# Tuning a nanobody for a Chitinophaga response regulator

How does a binder cover an oily patch that is interspersed with negative charge? Hydrophobic side chains favor burial, while acidic ones need water or a polar partner, and exposed backbone needs hydrogen bonds. This site on a response regulator transcription factor from Chitinophaga asks all three of a nanobody. The structures here are computed, so every effect on binding is a prediction and not a measurement.

Target: MKRILVIEDDLLMIHVVELIIQKEGHHADLAYNGKEAAMLLGTYDYDLVIADLKLPFPYLDDLSAQLRNQRARRPMPVILVLPAYFVMDSISSWFGMEAEEIIIRPFSPVELTSKIQALLN

Starting nanobody: QVQLVESGGGSVQAGGSLRLSCAASGYSLSDLSIGWFRQAPGKEREGVAALLPKYGLTYYADSVKGRFTVSLDNAKNTVYLQMNSLKPEDTALYYCAATKRRLVGALLPEDYDYWGQGTQVTVSA

Predicted structure:
Amino acid sequence: MKRILVIEDDLLMIHVVELIIQKEGHHADLAYNGKEAAMLLGTYDYDLVIADLKLPFPYLDDLSAQLRNQRARRPMPVILVLPAYFVMDSISSWFGMEAEEIIIRPFSPVELTSKIQALLN
Amino acid sequence: QVQLVESGGGSVQAGGSLRLSCAASGYSLSDLSIGWFRQAPGKEREGVAALLPKYGLTYYADSVKGRFTVSLDNAKNTVYLQMNSLKPEDTALYYCAATKRRLVGALLPEDYDYWGQGTQVTVSA
């Protein structure tokens, strides 16, 4: 059993992702915004982060710092889920995130499951 | 090791165009995070443009948006920076940089591991 952080602001999608994680035998903590994500990253150690981010992301500095701190202590892969359209001006100053995998929306449950399995096994 | 060599710099008058090239050896550019940077006299190195080819993602600094375009020629393992509508403020030493890490939205020099030697661009009024 692994502990996975899901960052997603869509209430239906976050629970779909939670069900995918649970079906794989893992635990999911849910963050609906960057503030919640930063607080959870400061409290728990995670084996994987799945971030479905939209711009702007108001707590990026806190989130980036917590991700960097956890990655410095132990392996913690990140899957970034990005929109099909990508506007440079909307994200340029707050992204400096390293990701082990990137998924462009829309994505299938099979695609996400495959990435989770590859990164945790 | 990844080796990067820039070329295509030179002098132009304001409003002109230049195309910079960055040829890579030792690794496929399509599997890297690639950035273009510049350093004007007396200033810190700043990000100009970045490319993550595997996912078709490109990013530009506000100061060059709409004027500069990045592209990749996989067959030649070469990335280009097309610079149009050049201004005297664009005068700088231009660098190509790369890393094996997957970086999204990163225009900071400390995010990149491999650097070329730079090519000078001078834009006169």

Residues are numbered sequentially along each chain, not by an antibody scheme. At the start, the binder's CDR2 loop meets target F86, M88, I91 and I102, while CDR3 runs along target M97 to E100. Binder K65, in the framework, forms a salt bridge with target D89.

## L57→K/R102→Y

Binder L57 in CDR2 grazes target L82 and F86, and binder R102 in CDR3 hydrogen-bonds to the backbone of target A99 and E100. Is the interaction likely to be reinforced by L57→K/R102→Y?

No, it is predicted to be badly undermined, with no reliable bound arrangement. Placing a charge beside oily residues and removing one beside acidic residues could both contribute.

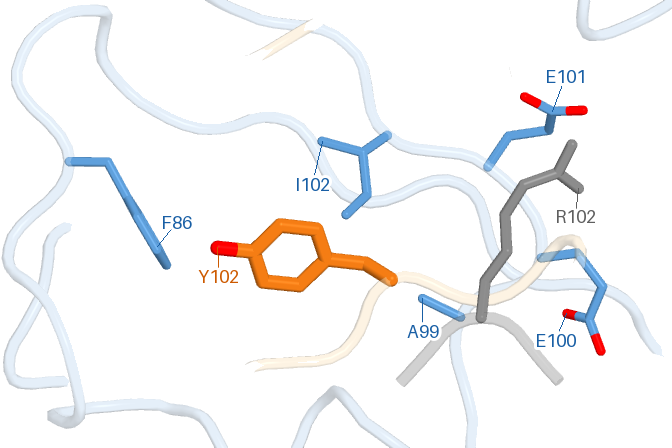
R102→Y near target A99 and E100, with the old side chain gray, the new one orange and target residues blue. Each close-up shows one of several predicted models, with close polar atoms joined by dashes; the description keeps to bonds found in a majority of the models.

## Y55→G/V104→T

Binder Y55 in CDR2 rests on target I102, while binder V104 in CDR3 nestles among target L80, L82, F86, F95 and I102. In what direction, if any, would Y55→G/V104→T move binding?

Steeply downward, by prediction, and the complex is left uncertain. Glycine removes a packing ring, and threonine plausibly pays for bringing a hydroxyl into nonpolar surroundings.

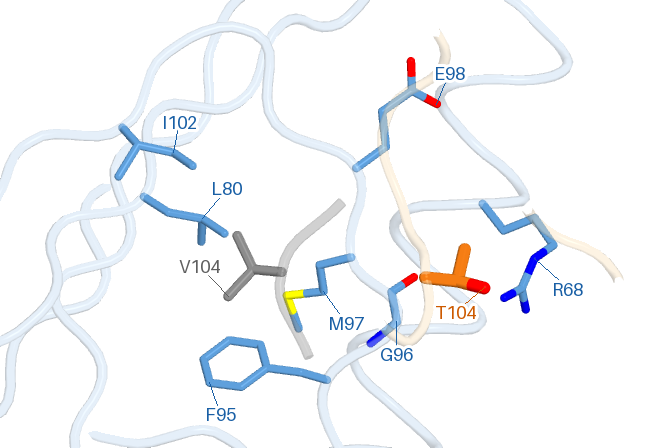
V104→T overlaid on the earlier pose, near target L80, F95 and I102.

## L103→R/G105→S

In CDR3, binder L103 lies against target E98, and binder G105 brushes target S92 and F95. Briefly, what does L103→R/G105→S do to binding?

It is predicted to impair it severely, and no dependable pose emerges. A nearby glutamate does not guarantee arginine a salt bridge, and serine may restrict a loop shape that glycine allows.

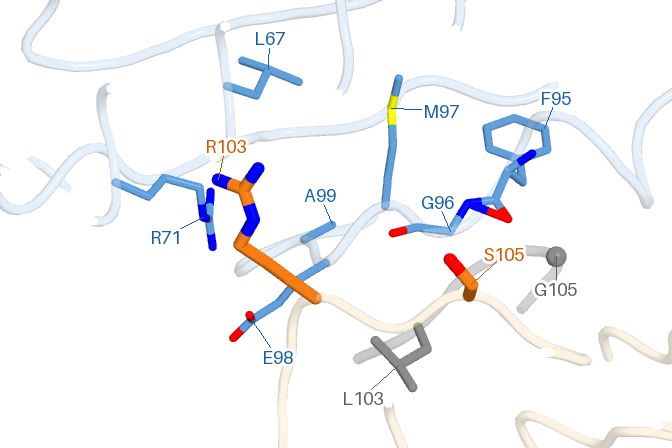
L103→R/G105→S overlaid on the earlier pose, near target F95 and E98.

## Y55→V/R102→H

Binder Y55 covers target I102, and binder R102 leans on target E100. Does Y55→V/R102→H improve complementarity at the interface?

No, predicted binding worsens, and the new contacts cannot be assigned. Valine has less reach than tyrosine, and histidine is shorter than arginine and mostly neutral, so either may fit less well.

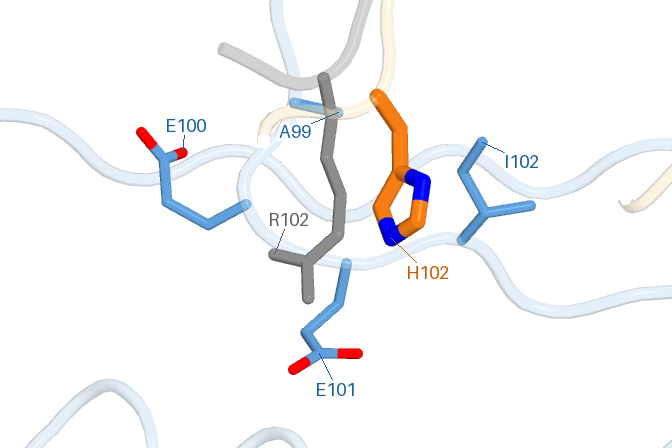
R102→H beside target A99, E100 and E101.

## Y59→S/R102→K

Binder Y59 in CDR2 sits against target F86, M88 and I91, while binder R102 bonds to the backbone of target A99 and E100. How would Y59→S/R102→K change engagement with the target?

It strengthens modelled engagement, and both mutations are carried forward. S59 meets target W94. K102 keeps the backbone bond to target A99 and trades the E100 contacts for packing on target I102. Lysine's flexible hydrocarbon stem may suit that neighbor, though the gain cannot be assigned to either mutation alone.

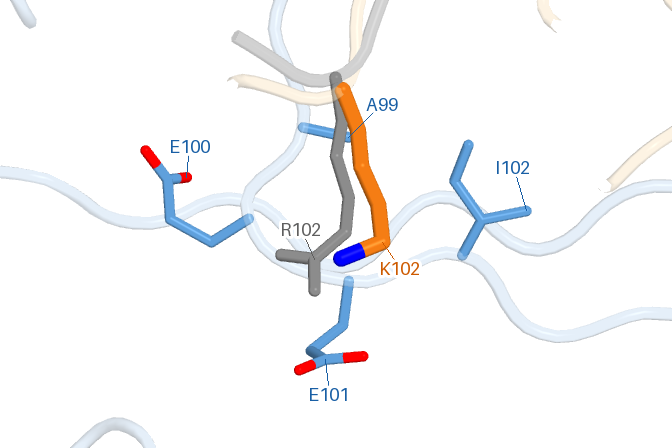
R102→K beside target A99, E100 and I102.

## L57→F/L107→Y

Binder L57 now rests on target F86, while binder L107 in CDR3 has no lasting contact. Does L57→F/L107→Y undermine what the best design so far does well?

No, it is predicted to keep pace, but neither mutation is kept. F57 reaches target L82 as well as F86, and Y107 only skims target G96. The added aromatic surface seems to offer little net benefit.

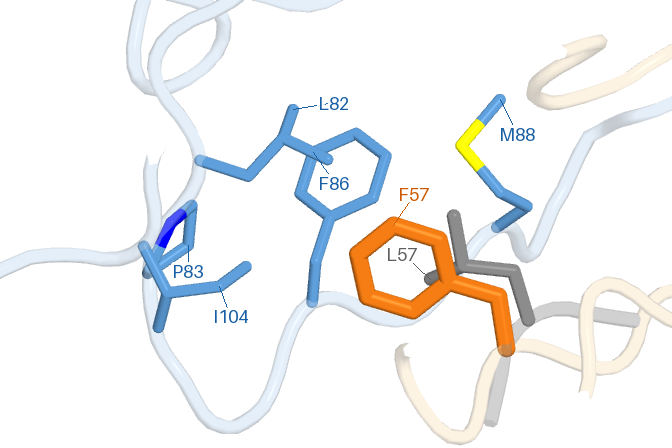
L57→F near target L82, F86 and M88.

## T58→M/S59→R

In CDR2, binder T58 lightly touches target D89, and binder S59 lies against target W94. Is the interaction likely to be reinforced by T58→M/S59→R?

Yes, the prediction is a large reinforcement, and this becomes the best design so far. R59 lies on target F95, and M58 grazes target M88. The pose shifts: binder V104 gains a backbone hydrogen bond to target G96 but leaves target L80, and binder D111 loses a salt bridge to target R68. Arginine's long, flat-tipped side chain suits aromatic rings, which together with the added backbone pairing may explain the gain.

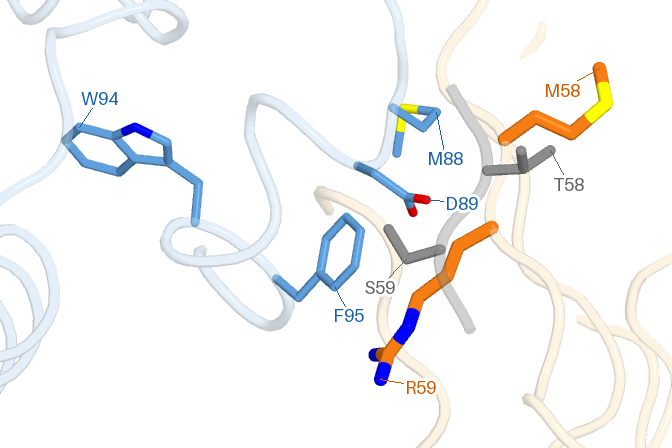
T58→M/S59→R near target M88, D89, W94 and F95.

## V104→I/A106→S/L108→G

In CDR3, binder V104 touches target W94 and pairs with the backbone of target G96 and M97. Binder A106 skims target G96, and binder L108 has no stable contact. Which way, if any, would V104→I/A106→S/L108→G move binding?

Upward, by prediction, and all three are carried forward. Binder I104 keeps valine's contacts and regains target L80, while S106 and G108 add no contacts. Isoleucine's extra carbon plausibly fills a gap, although the other two could influence loop shape.

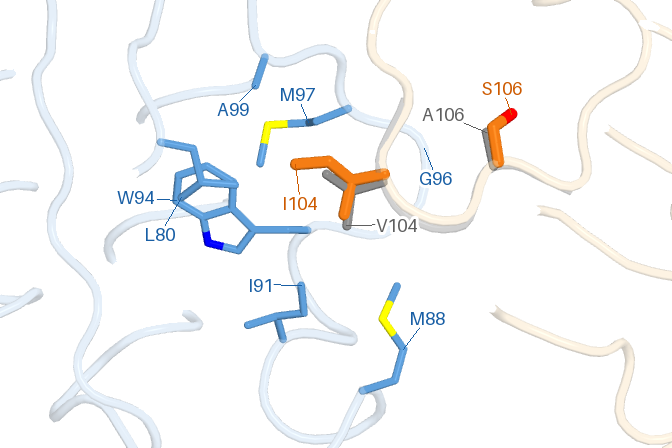
V104→I/A106→S near target L80, W94, G96 and M97.

## R59→Y/K102→R/I104→L

Binder R59 lies on target F95, binder K102 now forms a salt bridge with target E101, and binder I104 touches target L80 and W94. In short, what does R59→Y/K102→R/I104→L do to binding?

It greatly impairs predicted binding. Y59 adds contacts with target M88 and D89, and R102 keeps the bridge. However, L104 trades target W94 for I102 and loses the M97 backbone bond. Binder L57 also leaves target M88, and binder R101 loses its salt bridge to target E98. These losses apparently outweigh the additions.

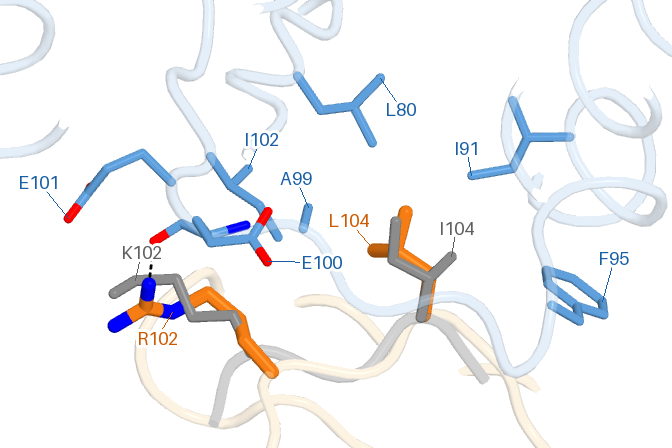
K102→R/I104→L near target L80, E101 and I102.

## R59→K/D111→I

Binder R59 rests on target F95, and binder D111 in CDR3 just reaches target G96. Does R59→K/D111→I improve complementarity?

No, computed binding worsens sharply, with no trustworthy pose. Lysine keeps the charge but lacks arginine's flat tip, and replacing aspartate with an oily residue may disturb CDR3.

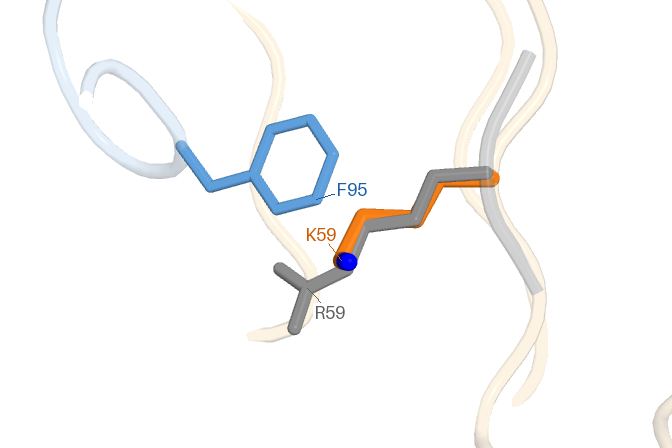
R59→K overlaid on the earlier pose, beside target F95.

## R59→Y/K102→R

Binder R59 contacts target F95, while binder K102 lies along target E101 and I102. How would R59→Y/K102→R alone change engagement?

It weakens modelled engagement greatly, even with isoleucine retained at binder position 104. Y59 hydrogen-bonds to target D89, and R102 to the backbone of target E100. Yet the bridge from binder R101 to target E98 breaks, binder I104 moves from target L80 to F95 and I102, and binder Y55 leaves target I104. The pair seems to change how both loops sit.

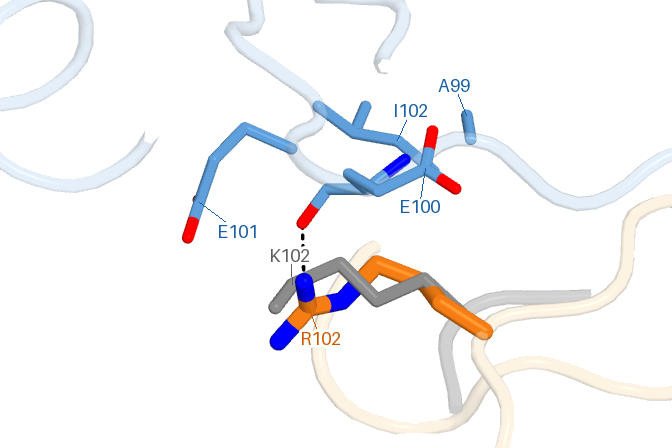
K102→R beside target E100, E101 and I102.

## Y55→M/R101→K/K102→S

Binder Y55 covers target I102 and I104, while binder R101 and K102 in CDR3 pair with target E98 and E101, respectively. Does Y55→M/R101→K/K102→S undermine the strengths of the best design so far?

Yes, severely by prediction, and the binder finds no clear placement. Serine cannot form a salt bridge, lysine may not reproduce arginine's geometry, and methionine lacks tyrosine's broad ring.

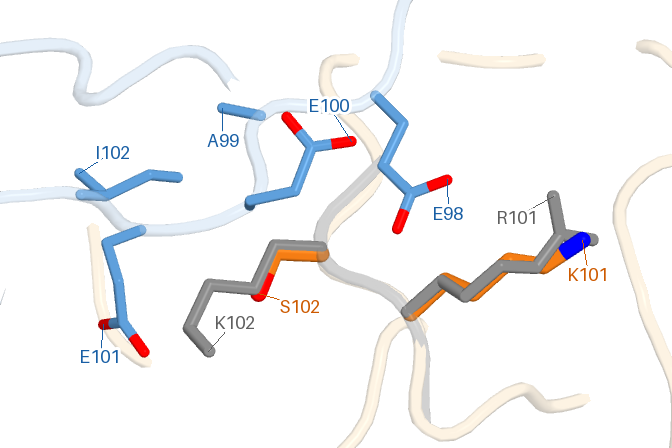
R101→K/K102→S overlaid on the earlier pose, near target E98 and E101.

## R59→Y/K102→R/S106→K

Binder R59 meets target F95, binder K102 bridges to target E101, and binder S106 brushes target G96. Is R59→Y/K102→R/S106→K likely to reinforce the interaction?

No, it is expected to undermine it heavily, and the pose is unresolved. The first two mutations already fare poorly together, and an extra positive charge does not rescue them.

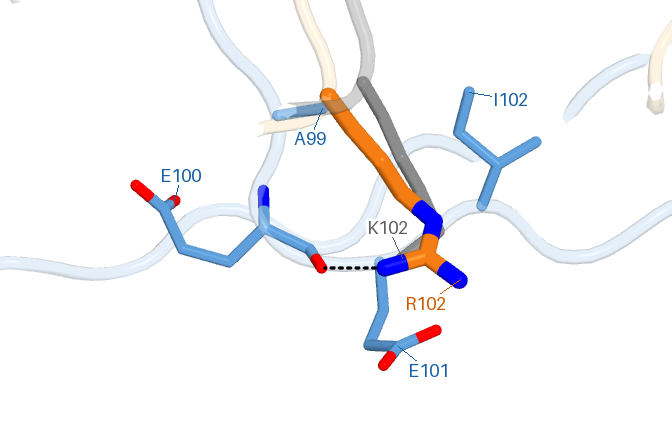
K102→R with target A99 through I102.

## M58→T/R59→Y/K102→R

Binder M58 grazes target M88, binder R59 lies on target F95, and binder K102 pairs with target E101. In what direction would M58→T/R59→Y/K102→R, which restores three starting residues, move binding?

Far downward, as computed. T58 still grazes target M88 and Y59 bonds to target D89, but binder R101 and R102 lack the salt bridges to target E98 and E101. Poorer charge pairing is a plausible cause.

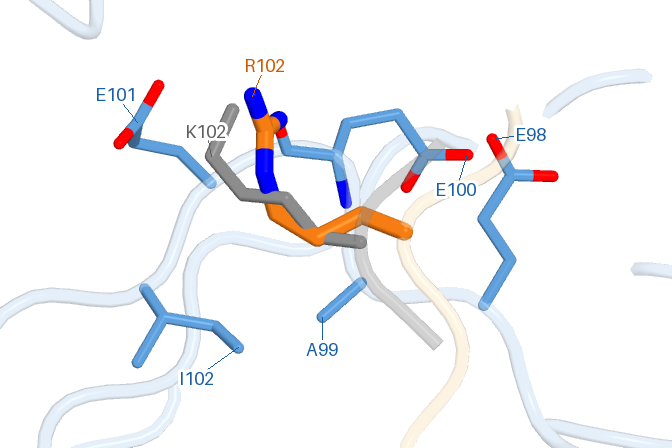
K102→R near target E98, E100 and E101.

## Y55→R/R59→Y

Binder Y55 lies across target I102 and I104, and binder R59 against target F95. Briefly, what does the exchange Y55→R/R59→Y do to binding?

It is predicted to impair it greatly, leaving no convincing complex. CDR2 keeps its overall composition, so placement probably matters: the charge moves from an aromatic partner to two isoleucines that cannot stabilize it.

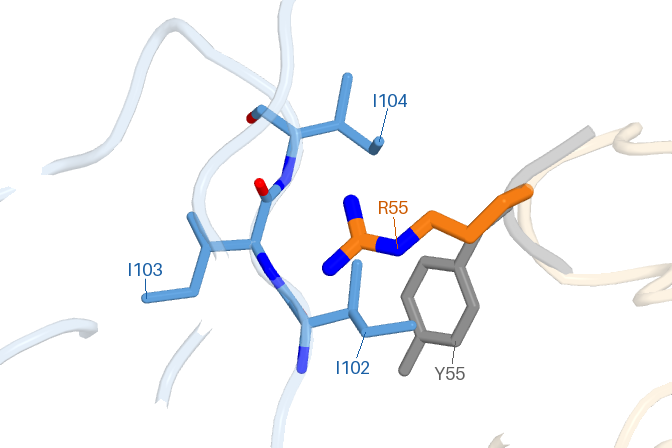
Y55→R overlaid on the earlier pose, beside target I102 and I104.

## R59→Y/K102→Y/S106→V

Binder R59 touches target F95, binder K102 bridges to target E101, and binder S106 skims target G96. Does R59→Y/K102→Y/S106→V improve the fit?

No, predicted binding is much worse, and no contacts can be trusted. Removing two positive charges near an acidic surface may cost more than larger nonpolar surfaces can return.

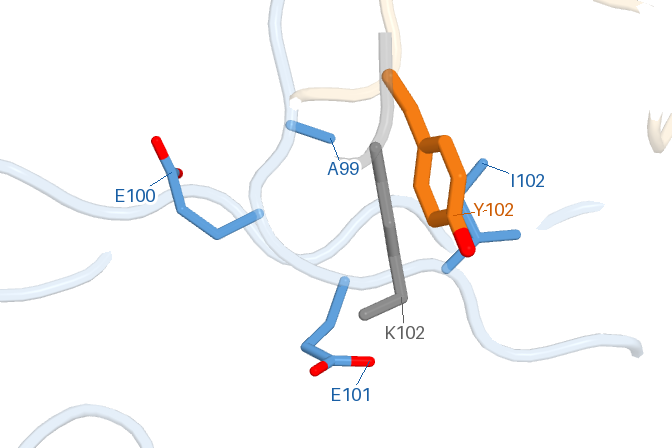
K102→Y beside target E100, E101 and I102.

## L103→R/I104→F

Binder L103 rests on target E98, and binder I104 fits against target L80 and W94. How would L103→R/I104→F change engagement?

It weakens predicted engagement sharply, with no settled pose. Phenylalanine may be too bulky to preserve the backbone pairing. Arginine at binder position 103 features in both a previous loss and this one, but is never tested alone.

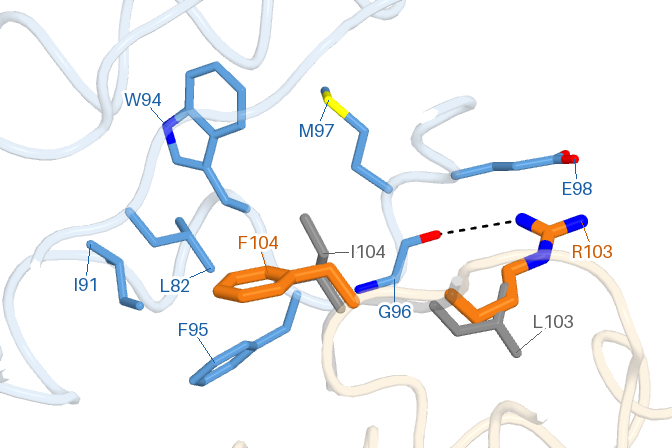
L103→R/I104→F overlaid on the earlier pose, near target W94, M97 and E98.

## What does this target want from a binder?

The best design overall carries T58→M/Y59→R/R102→K/V104→I/A106→S/L108→G. It is predicted to bind far better than the start, and its interface is modelled with confidence.

Final nanobody: QVQLVESGGGSVQAGGSLRLSCAASGYSLSDLSIGWFRQAPGKEREGVAALLPKYGLMRYADSVKGRFTVSLDNAKNTVYLQMNSLKPEDTALYYCAATKRKLIGSLGPEDYDYWGQGTQVTVSA

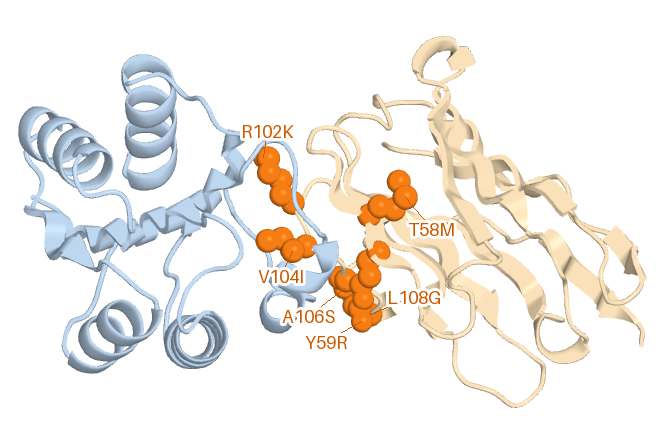
The final complex, with the target pale blue, the binder pale orange and side chains that differ from the start as orange spheres.

The predictions favor a CDR3 that pairs backbone to backbone with the target, through binder K102 to target A99 and binder I104 to target G96 and M97. At binder position 104 they favor a medium-sized, branched hydrophobic side chain, with isoleucine reaching both target L80 and W94. Positive charges work best with specific partners: binder R101 with target E98, binder K102 with target E101, and binder K65 with target D89. Binder L103 adds packing against target E98.

In CDR2, they favor arginine at position 59 against target F95, tyrosine at 55 over target I102 and I104, and a hydrophobic residue at 57, leucine or phenylalanine, beside target F86.

They disfavor combining binder Y59 and R102 in the final design, despite the new hydrogen bonds these bring. Designs with a charge at binder position 55, 57 or 103, a neutral residue at 102, or threonine, leucine or phenylalanine at 104 also fare worse. Because every design changes several residues at once, these preferences for single positions remain inferences.